Mutations in a nanobody designed against a RidA family protein

The site on this RidA family protein from Alphaproteobacteria posed a problem of mixed chemistry. Its helices and loops were rich in acidic and basic side chains, interspersed with leucines, alanines and a tryptophan. A binder had to cover nonpolar surface without stranding charged groups away from water. All structures and outcomes described here were computed, and none was measured.

Target sequence: MPPSSRPSSIRRLEPTGRLSQAVVWRGLVRISGQVAGERPPADIEAQTRLVLERLDTRLAEAGTDRLHLLSAEVFLADMADFAAMNRVWEAWIDPQAQPARITVQTPMTRPDWRVAVAAWAVLPER

Starting nanobody sequence: QVQLQESGGGLVQAGGSLRLSCAASGSISSPWTMGWYRQAPGKQREFVAISTESVESYAGSVKGRFTISRDNAKNTVYLQMNSLEPEDTAVYYCNVLRGRDNYWGQGTQVTVSA

Modelled complex:
């Protein structure tokens, strides 16, 4: 039996050649960092809304939703955007189902991306 | 509270088209997530299509054939299904996620004959 065969139990969603947008295994969902696309709006609140909309589409494609988030990693190009990002986040998240979260400042792979969000979630249990 | 009712299912020959509708008893206006899912006998419910305010996405098996849309004036969400295949046979459900609330319809049967 070749030991290098790909596992059949891992679902890989929306692949791009470098990565999958989401990966699902045994009820655990991992979502790649979502960004505001190729033509991001300049405003940080608009970028954050678009990033969170994209996160919703990834969660749905995987069979889950934001009510089942476990954790989120938020990346900001500039920590001065923290309060503005949080205003959008807090309007979006369920205050009774918020995930664990970390927010860090880091250079982005494009200068016009001001925010990115990666996440873990679980599939609903029935 | 929002109540969802699907309609527009039926029997259609392969290659045919159907348009599913999902009427809401309350407002489903943006910025919330709307989607369509389906469940074939003996299988898990699976994702078909989702629409947010700015982004749409489709399952790979339906991409290019199905289109999600909505009419806010009628509180109605649609799924246009073209080039139907027997593998599309399932009960189709609409879904609206609004804040913490996750609303599901009761489903409409789509049957595609060879």
């Amino acid at each position: 039996m070749p030991p290098s065969s790909r596992p059949s139990s891992i679902r890989r969603l929306e692949p791009t050649g470098r990565l999958s947008q989401a990966v699902v295994w045994r009820g655990l969902v991992r979502i790649s960092g979502q960004v505001a696309g190729e033509r991001p709006p300049a405003d940080i609140e608009a970028q954050t809304r678009l990033v969170l909309e994209r996160l919703d589409t990834r969660l749905a494609e995987a069979g889950t939703d934001r009510l089942h988030l476990l954790s989120a990693e938020v990346f900001l190009a500039d920590m001065a955007d923290f309060a503005a990002m949080n205003r959008v986040w807090e309007a979006w998240i369920d205050p009774q189902a918020q995930p664990a979260r970390i927010t860090v400042q880091t250079p982005m792979t494009r200068p016009d991306w001001r925010v990115a969000v990666a996440a873990w979630a679980v599939l609903p249990e029935r | 509270q929002v109540q969802l009712q699907e309609s527009g299912g039926g029997l259609v020959q392969a290659g045919g088209s159907l348009r599913l509708s999902c009427a809401a008893s309350g407002s489903i206006s943006s910025p919330w997530t709307m989607g369509w899912y389906r469940q074939a006998p003996g299988k898990q419910r699976e994702f078909v299509a989702i629409s947010t305010e700015s982004v749409e996405s489709y399952a790979g098996s339906v991409k290019g054939r199905f289109t999600i849309s909505r009419d806010n004036a009628k509180n109605t969400v649609y799924l246009q299904m073209n080039s139907l295949e027997p593998e599309d046979t399932a009960v189709y459900y609409c879904n609206v996620l609004r804040g913490r609330d996750n609303y599901w319809g009761q489903g409409t049967q789509v049957t595609v004959s060879a």

Residues were numbered sequentially along each chain, not by an antibody scheme. Each trial was compared with its parent, the best design up to that point.

Trial 1 changed two residues in the binder's CDR2 loop, Ile50 to Leu and Glu53 to Met. Ile50 had rested on target Thr57 and Ala60, while binder Glu53 had only grazed the target's own Glu53. The pair was predicted to weaken binding greatly. No reliable complex emerged, and neither mutation could be blamed individually.

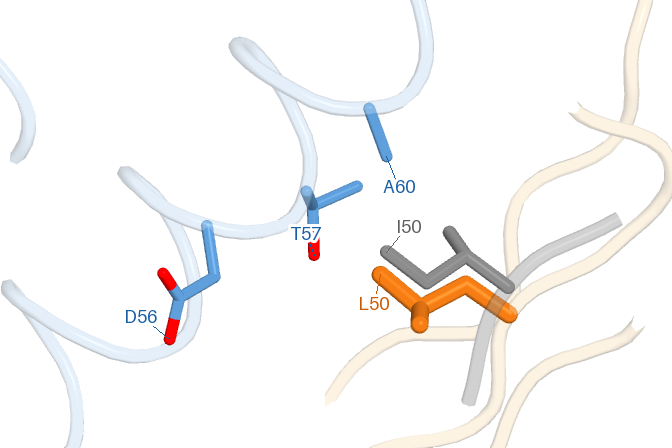
Binder Ile50 to Leu near target Asp56, Thr57 and Ala60, with the old side chain gray, the new one orange and target residues blue. Only one of the repeated predictions is pictured each time, with dashes for its possible hydrogen bonds; the text counts only contacts that most of the models share.

In trial 2, binder Ile50 to Trp altered the same contact with target Thr57 and Ala60. The calculation strongly disfavored it and found no dependable pose. As with leucine, the side chain stayed hydrophobic, suggesting that isoleucine's particular shape mattered against this helix.

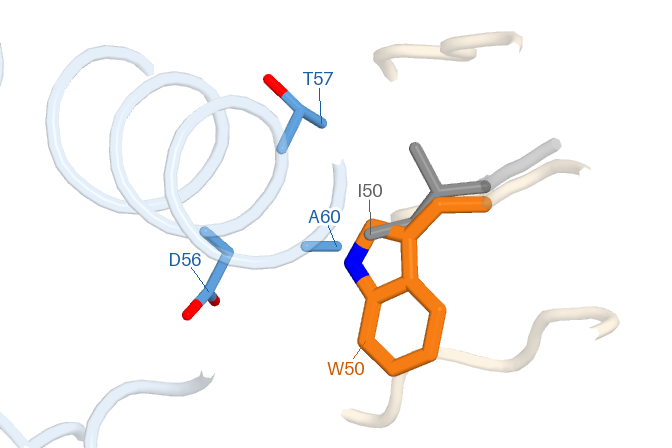
Binder Ile50 to Trp near target Asp56, Thr57 and Ala60.

Trial 3 changed binder Ser29 to Asn, at a CDR1 position with no persistent target contact. Predicted binding was essentially unchanged, and the parent was kept. Asparagine also stayed clear of the target.

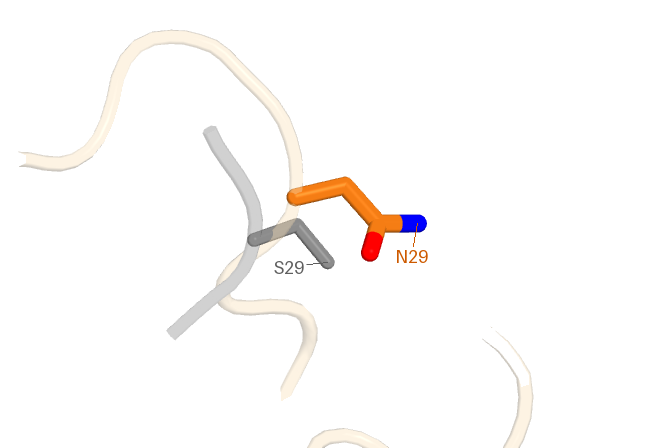
Binder Ser29 to Asn, with no target residue close enough to draw.

Trial 4 combined binder Ser30 to Asn with Ser54 to His. Ser30 had made no lasting contact, whereas Ser54 in CDR2 had formed backbone and side-chain hydrogen bonds to target Glu53. The variant was predicted to strengthen binding and became the parent. His54 kept those bonds and also packed against the glutamate, while binder Asn102 reached target Leu67. Asn30 remained free, so the histidine ring was the likelier contributor, though it was not tested alone.

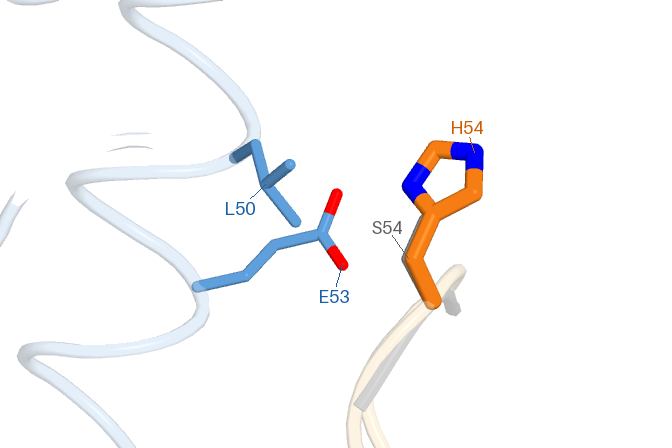
Binder Ser54 to His near target Leu50 and Glu53.

Trial 5 changed binder Thr52 to Ile and Glu53 to Asp. Thr52 had packed against and hydrogen-bonded to target Glu53. Binder Glu53 had made a backbone hydrogen bond to that residue, despite their like charges. A large loss of binding was predicted, with no credible pose. Removing the threonine hydroxyl may have deprived the target carboxylate of a partner, but the aspartate could also have contributed.

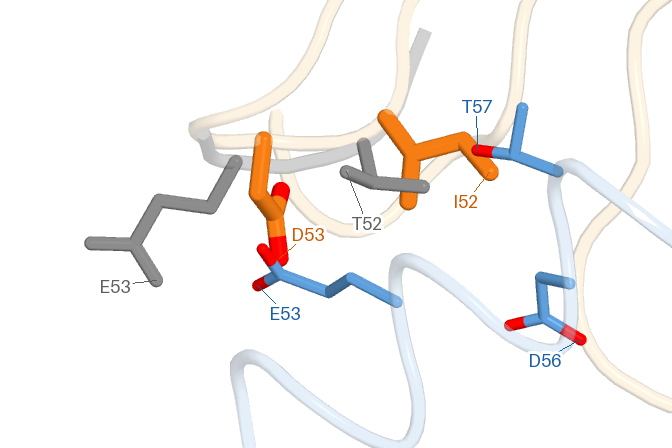
Binder Thr52 to Ile and Glu53 to Asp near target Glu53, Asp56 and Thr57.

Trial 6 paired binder Thr52 to Arg, again beside target Glu53, with Arg100 to His in CDR3, where the arginine had lain against target Asp94. This was heavily disfavored by the calculation. No convincing complex formed. Although arginine complements glutamate in charge, it may have been too long for a place suited to a compact hydroxyl side chain, and the effect of His100 could not be separated.

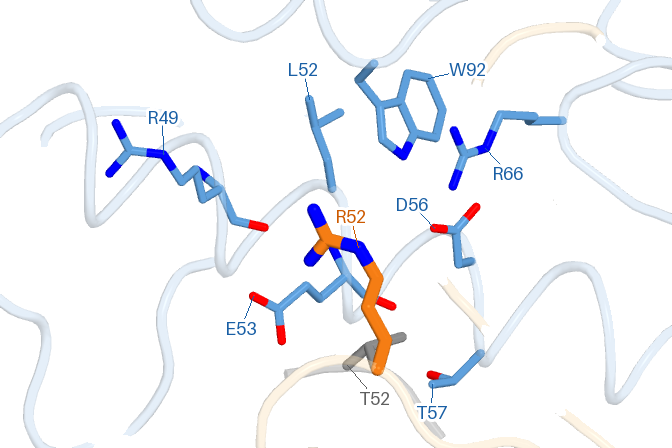
Binder Thr52 to Arg, overlaid on the parent's pose, near target Arg49, Glu53, Asp56 and Trp92.

Trial 7 changed binder Pro31 to Ile and Val55 to Ile. Pro31 in CDR1 had no stable contact, and Val55 in CDR2 had touched target Thr57. The calculation favored the pair, which was carried forward. Ile55 spread across target Leu50, Glu53, Arg54 and Thr57. Ile31 made no steady contact, but neighboring binder Trp32 now packed on target Arg49, Glu53 and Trp92, perhaps because removing proline freed the loop. Hydrogen bonds from binder Thr33 and Glu53 were lost, as was the contact of binder Leu97 with target Leu67.

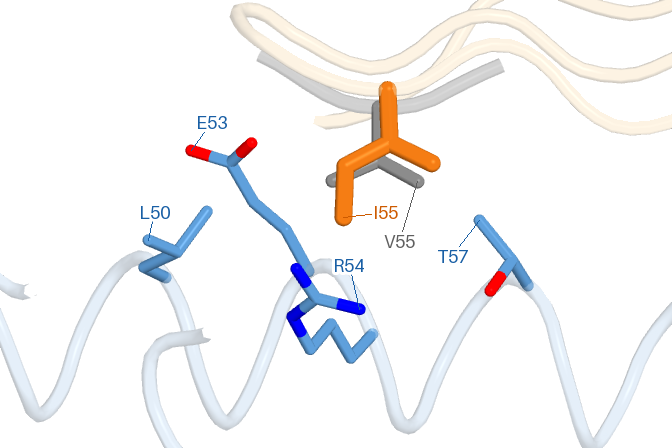
Binder Val55 to Ile near target Leu50, Glu53, Arg54 and Thr57.

In trial 8, binder Thr33 to Ala accompanied Glu56 to Ile. Thr33 in CDR1 had packed on target Asp56, while Glu56 in CDR2 had no regular partner. Together they were predicted to weaken binding sharply. Neither new residue engaged the target, and binder Ile55 and Arg100 lost touch with target Leu50 and Asp94, respectively, suggesting a wider loosening.

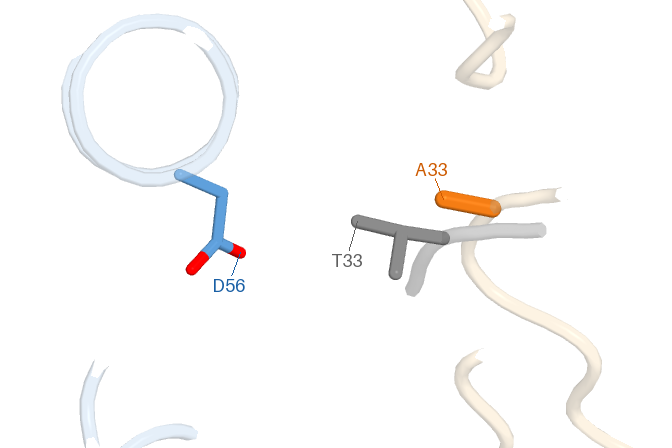
Binder Thr33 to Ala near target Asp56.

Trial 9 changed binder Asn30 to Arg and Leu97 to Glu. Asn30 had brushed target Ala91, and Leu97 in CDR3 had leaned on target Arg66. The calculation strongly disfavored the variant and could not place it reliably. Burying a carboxylate in place of leucine may have cost more than a nearby arginine could repay, although Arg30 was an equally untested explanation.

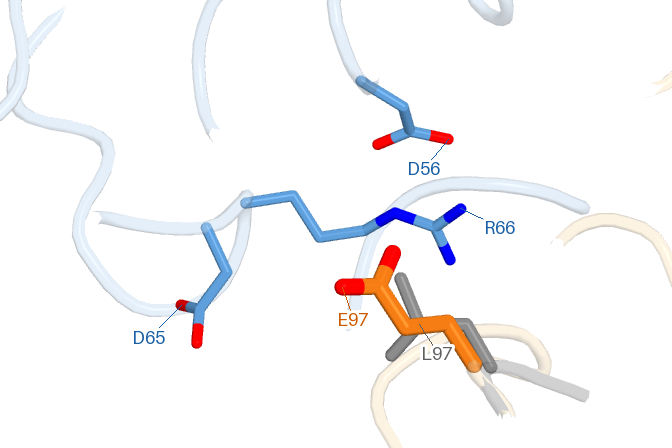
Binder Leu97 to Glu, overlaid on the parent's pose, near target Asp56, Asp65 and Arg66.

Trial 10 made only the binder mutation Glu56 to Ile, at a position without steady target contact. It was predicted to weaken binding. Ile56 also found no partner. Binder Glu53 regained its backbone hydrogen bond, but Arg100 left target Asp94. These distant changes offered no clear explanation.

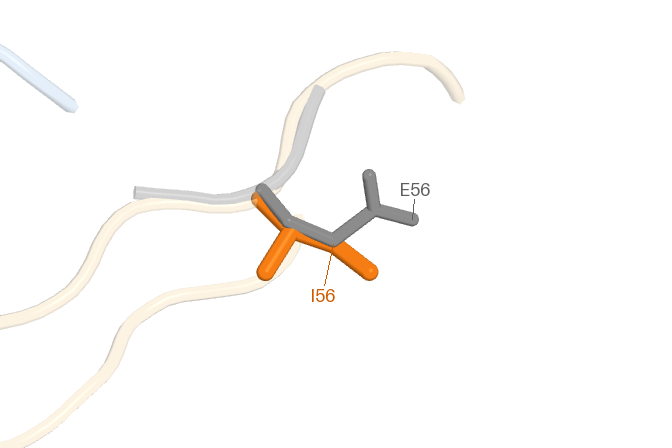
Binder Glu56 to Ile, with no target residue close enough to draw.

Trial 11 tested binder Thr33 to Ala alone, shortening the side chain that met target Asp56. The calculation disfavored it. Alanine no longer reached the aspartate, a likely cause that the restored backbone hydrogen bond from binder Glu53 did not offset. Both mutations of trial 8 were thus unfavorable separately, and more so together.

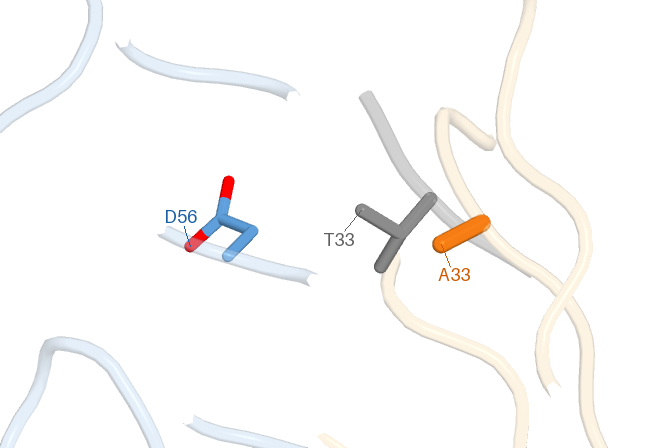
Binder Thr33 to Ala near target Asp56.

Trial 12 combined binder Trp32 to Glu with Thr52 to Asn. Trp32 had covered target Arg49, Glu53 and Trp92, and Thr52 had hydrogen-bonded to target Glu53. Predicted binding weakened greatly, and no trustworthy pose remained. Glutamate exchanged a broad aromatic surface for a negative charge near an acidic residue, while asparagine may not have reproduced threonine's geometry. Either could have been responsible.

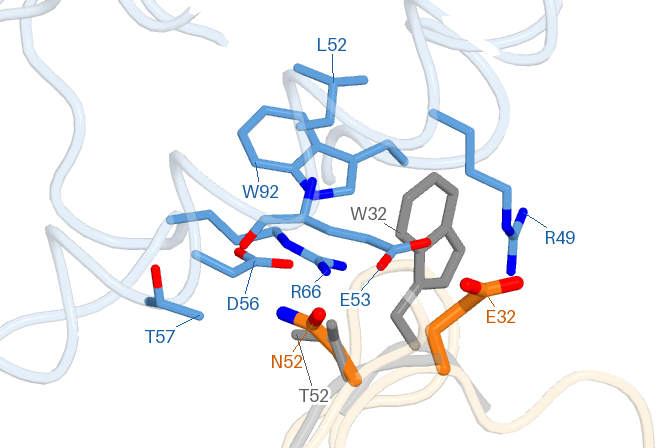
Binder Trp32 to Glu and Thr52 to Asn, overlaid on the parent's pose, near target Arg49, Glu53, Asp56 and Trp92.

Trial 13 changed binder His54 to Ser and Asp101 to Ser. His54 had packed on target Leu50 and Glu53 and hydrogen-bonded to the latter, whereas Asp101 in CDR3 had no lasting contact. The pair was disfavored by the calculation. Ser54 kept the hydrogen bonds but lost the packing, and Ser101 remained unengaged. This agreed with trial 4 in pointing to the ring, though again without isolating it.

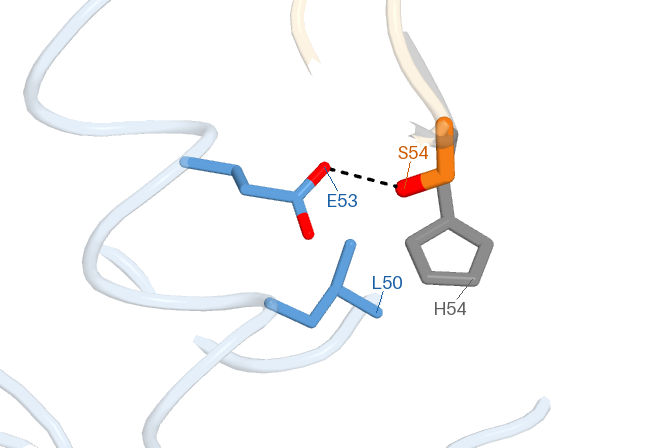
Binder His54 to Ser near target Leu50 and Glu53.

Trial 14 paired binder Ile31 to Met with Arg100 to Tyr. Ile31 had no steady contact, while Arg100 had run along target Ile93, Asp94 and Pro95. The result was a large predicted weakening of binding. Tyr100 retained Asp94 and Pro95, but the binder shifted and Trp32 lost its packing. Met31 may have reshaped CDR1, or the loss of positive charge near Asp94 may have altered the fit.

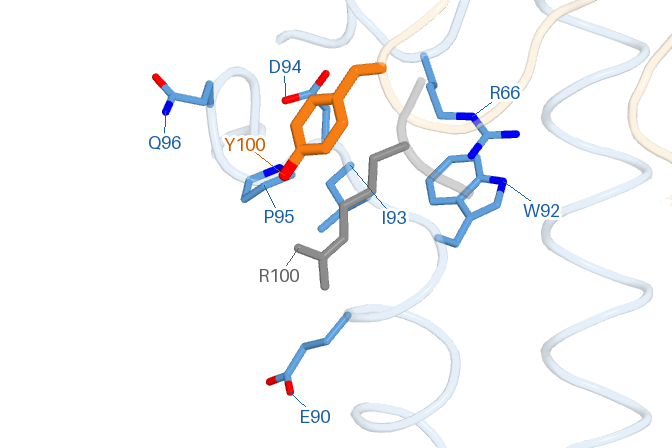
Binder Arg100 to Tyr near target Arg66, Ile93, Asp94 and Pro95.

Trial 15 changed binder Thr33 to Leu and Gly99 to Leu. Thr33 had touched target Asp56, and the backbone of Gly99 in CDR3 had hydrogen-bonded to target Arg66. The calculation disfavored this by a wide margin. Leu33 still met Asp56, but Leu99 only skimmed target Arg66, Leu67, Ala91 and Trp92, without that bond. Binder Trp32 and Tyr37 gained hydrogen bonds, while Trp32, His54 and Arg100 each lost some packing. The added bulk probably disturbed the fit.

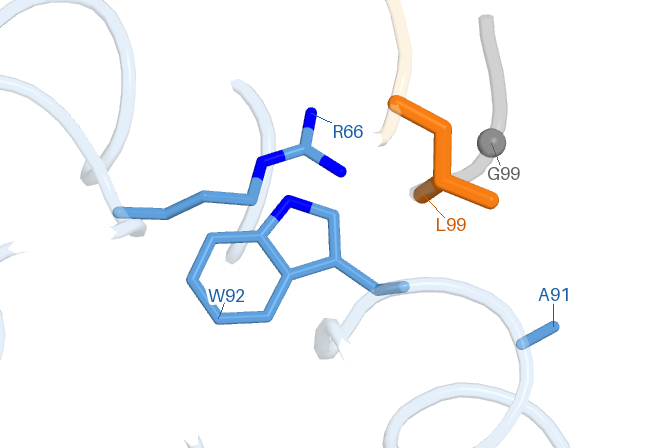
Binder Gly99 to Leu near target Arg66, Ala91 and Trp92.

Trial 16 returned binder Ile55 to Val, trimming a side chain that had spanned target Leu50, Glu53, Arg54 and Thr57. The mutation was predicted to strengthen binding and was retained. Val55 touched only Arg54 and Thr57, but binder Asn30 gained a hydrogen bond to the backbone of target Ala91, and binder Leu97 added packing on target Asp65 and Leu67. The Gly99 hydrogen bond and the contact of Arg100 with target Pro95 were lost. The smaller residue may have let the other loops settle. Because this variant differed from that of trial 4 only at position 31, the gain in trial 7 could be traced to Pro31 to Ile.

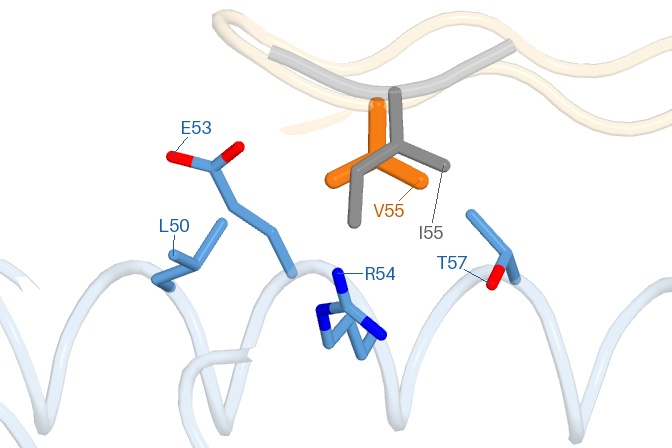
Binder Ile55 to Val near target Leu50, Glu53, Arg54 and Thr57.

The variant from trial 16 was the best overall. It carried Ser30 to Asn, Pro31 to Ile and Ser54 to His, had a confidently modelled interface, and was predicted to bind far better than the starting design.

Final nanobody sequence: QVQLQESGGGLVQAGGSLRLSCAASGSISNIWTMGWYRQAPGKQREFVAISTEHVESYAGSVKGRFTISRDNAKNTVYLQMNSLEPEDTAVYYCNVLRGRDNYWGQGTQVTVSA

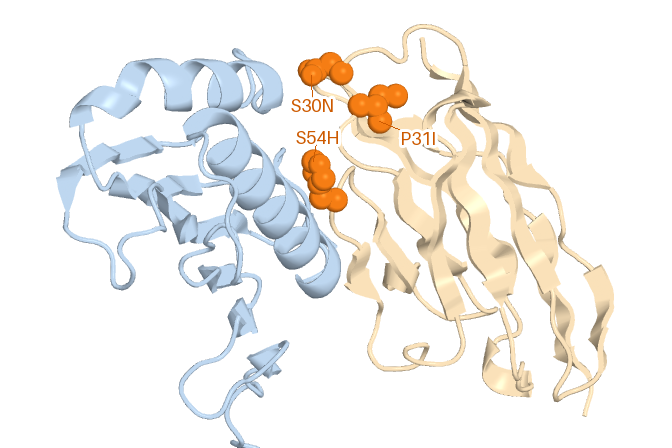
The whole final complex, with the target pale blue, the binder pale orange and side chains that differ from the start as orange spheres.

Overall, the predictions favored a close fit around target Glu53, with a small hydroxyl side chain at binder position 52 and a hydrogen-bonding ring at 54. They favored tryptophan at binder position 32 against target Arg49, Leu52, Glu53, Ala91 and Trp92, apparently helped by isoleucine in place of proline at 31. Compact, beta-branched binder residues suited the helix: Thr33 at target Asp56, Ile50 at Thr57 and Ala60, and Val55 at Arg54 and Thr57. In CDR3, the favored design set Leu97 against target Asp65, Arg66 and Leu67, and Arg100 against target Asp94 and Gln96. Binder Phe47 and Ser57 at target Glu61, and binder Lys63 in a salt bridge with target Glu14, persisted but were never varied.

The calculation argued against extra bulk at binder positions 50 and 55, alanine at 33 and isoleucine at 56. It also disfavored replacing Thr52, introducing acids at 32 or 97 and enlarging Gly99, although that evidence came only from paired mutations.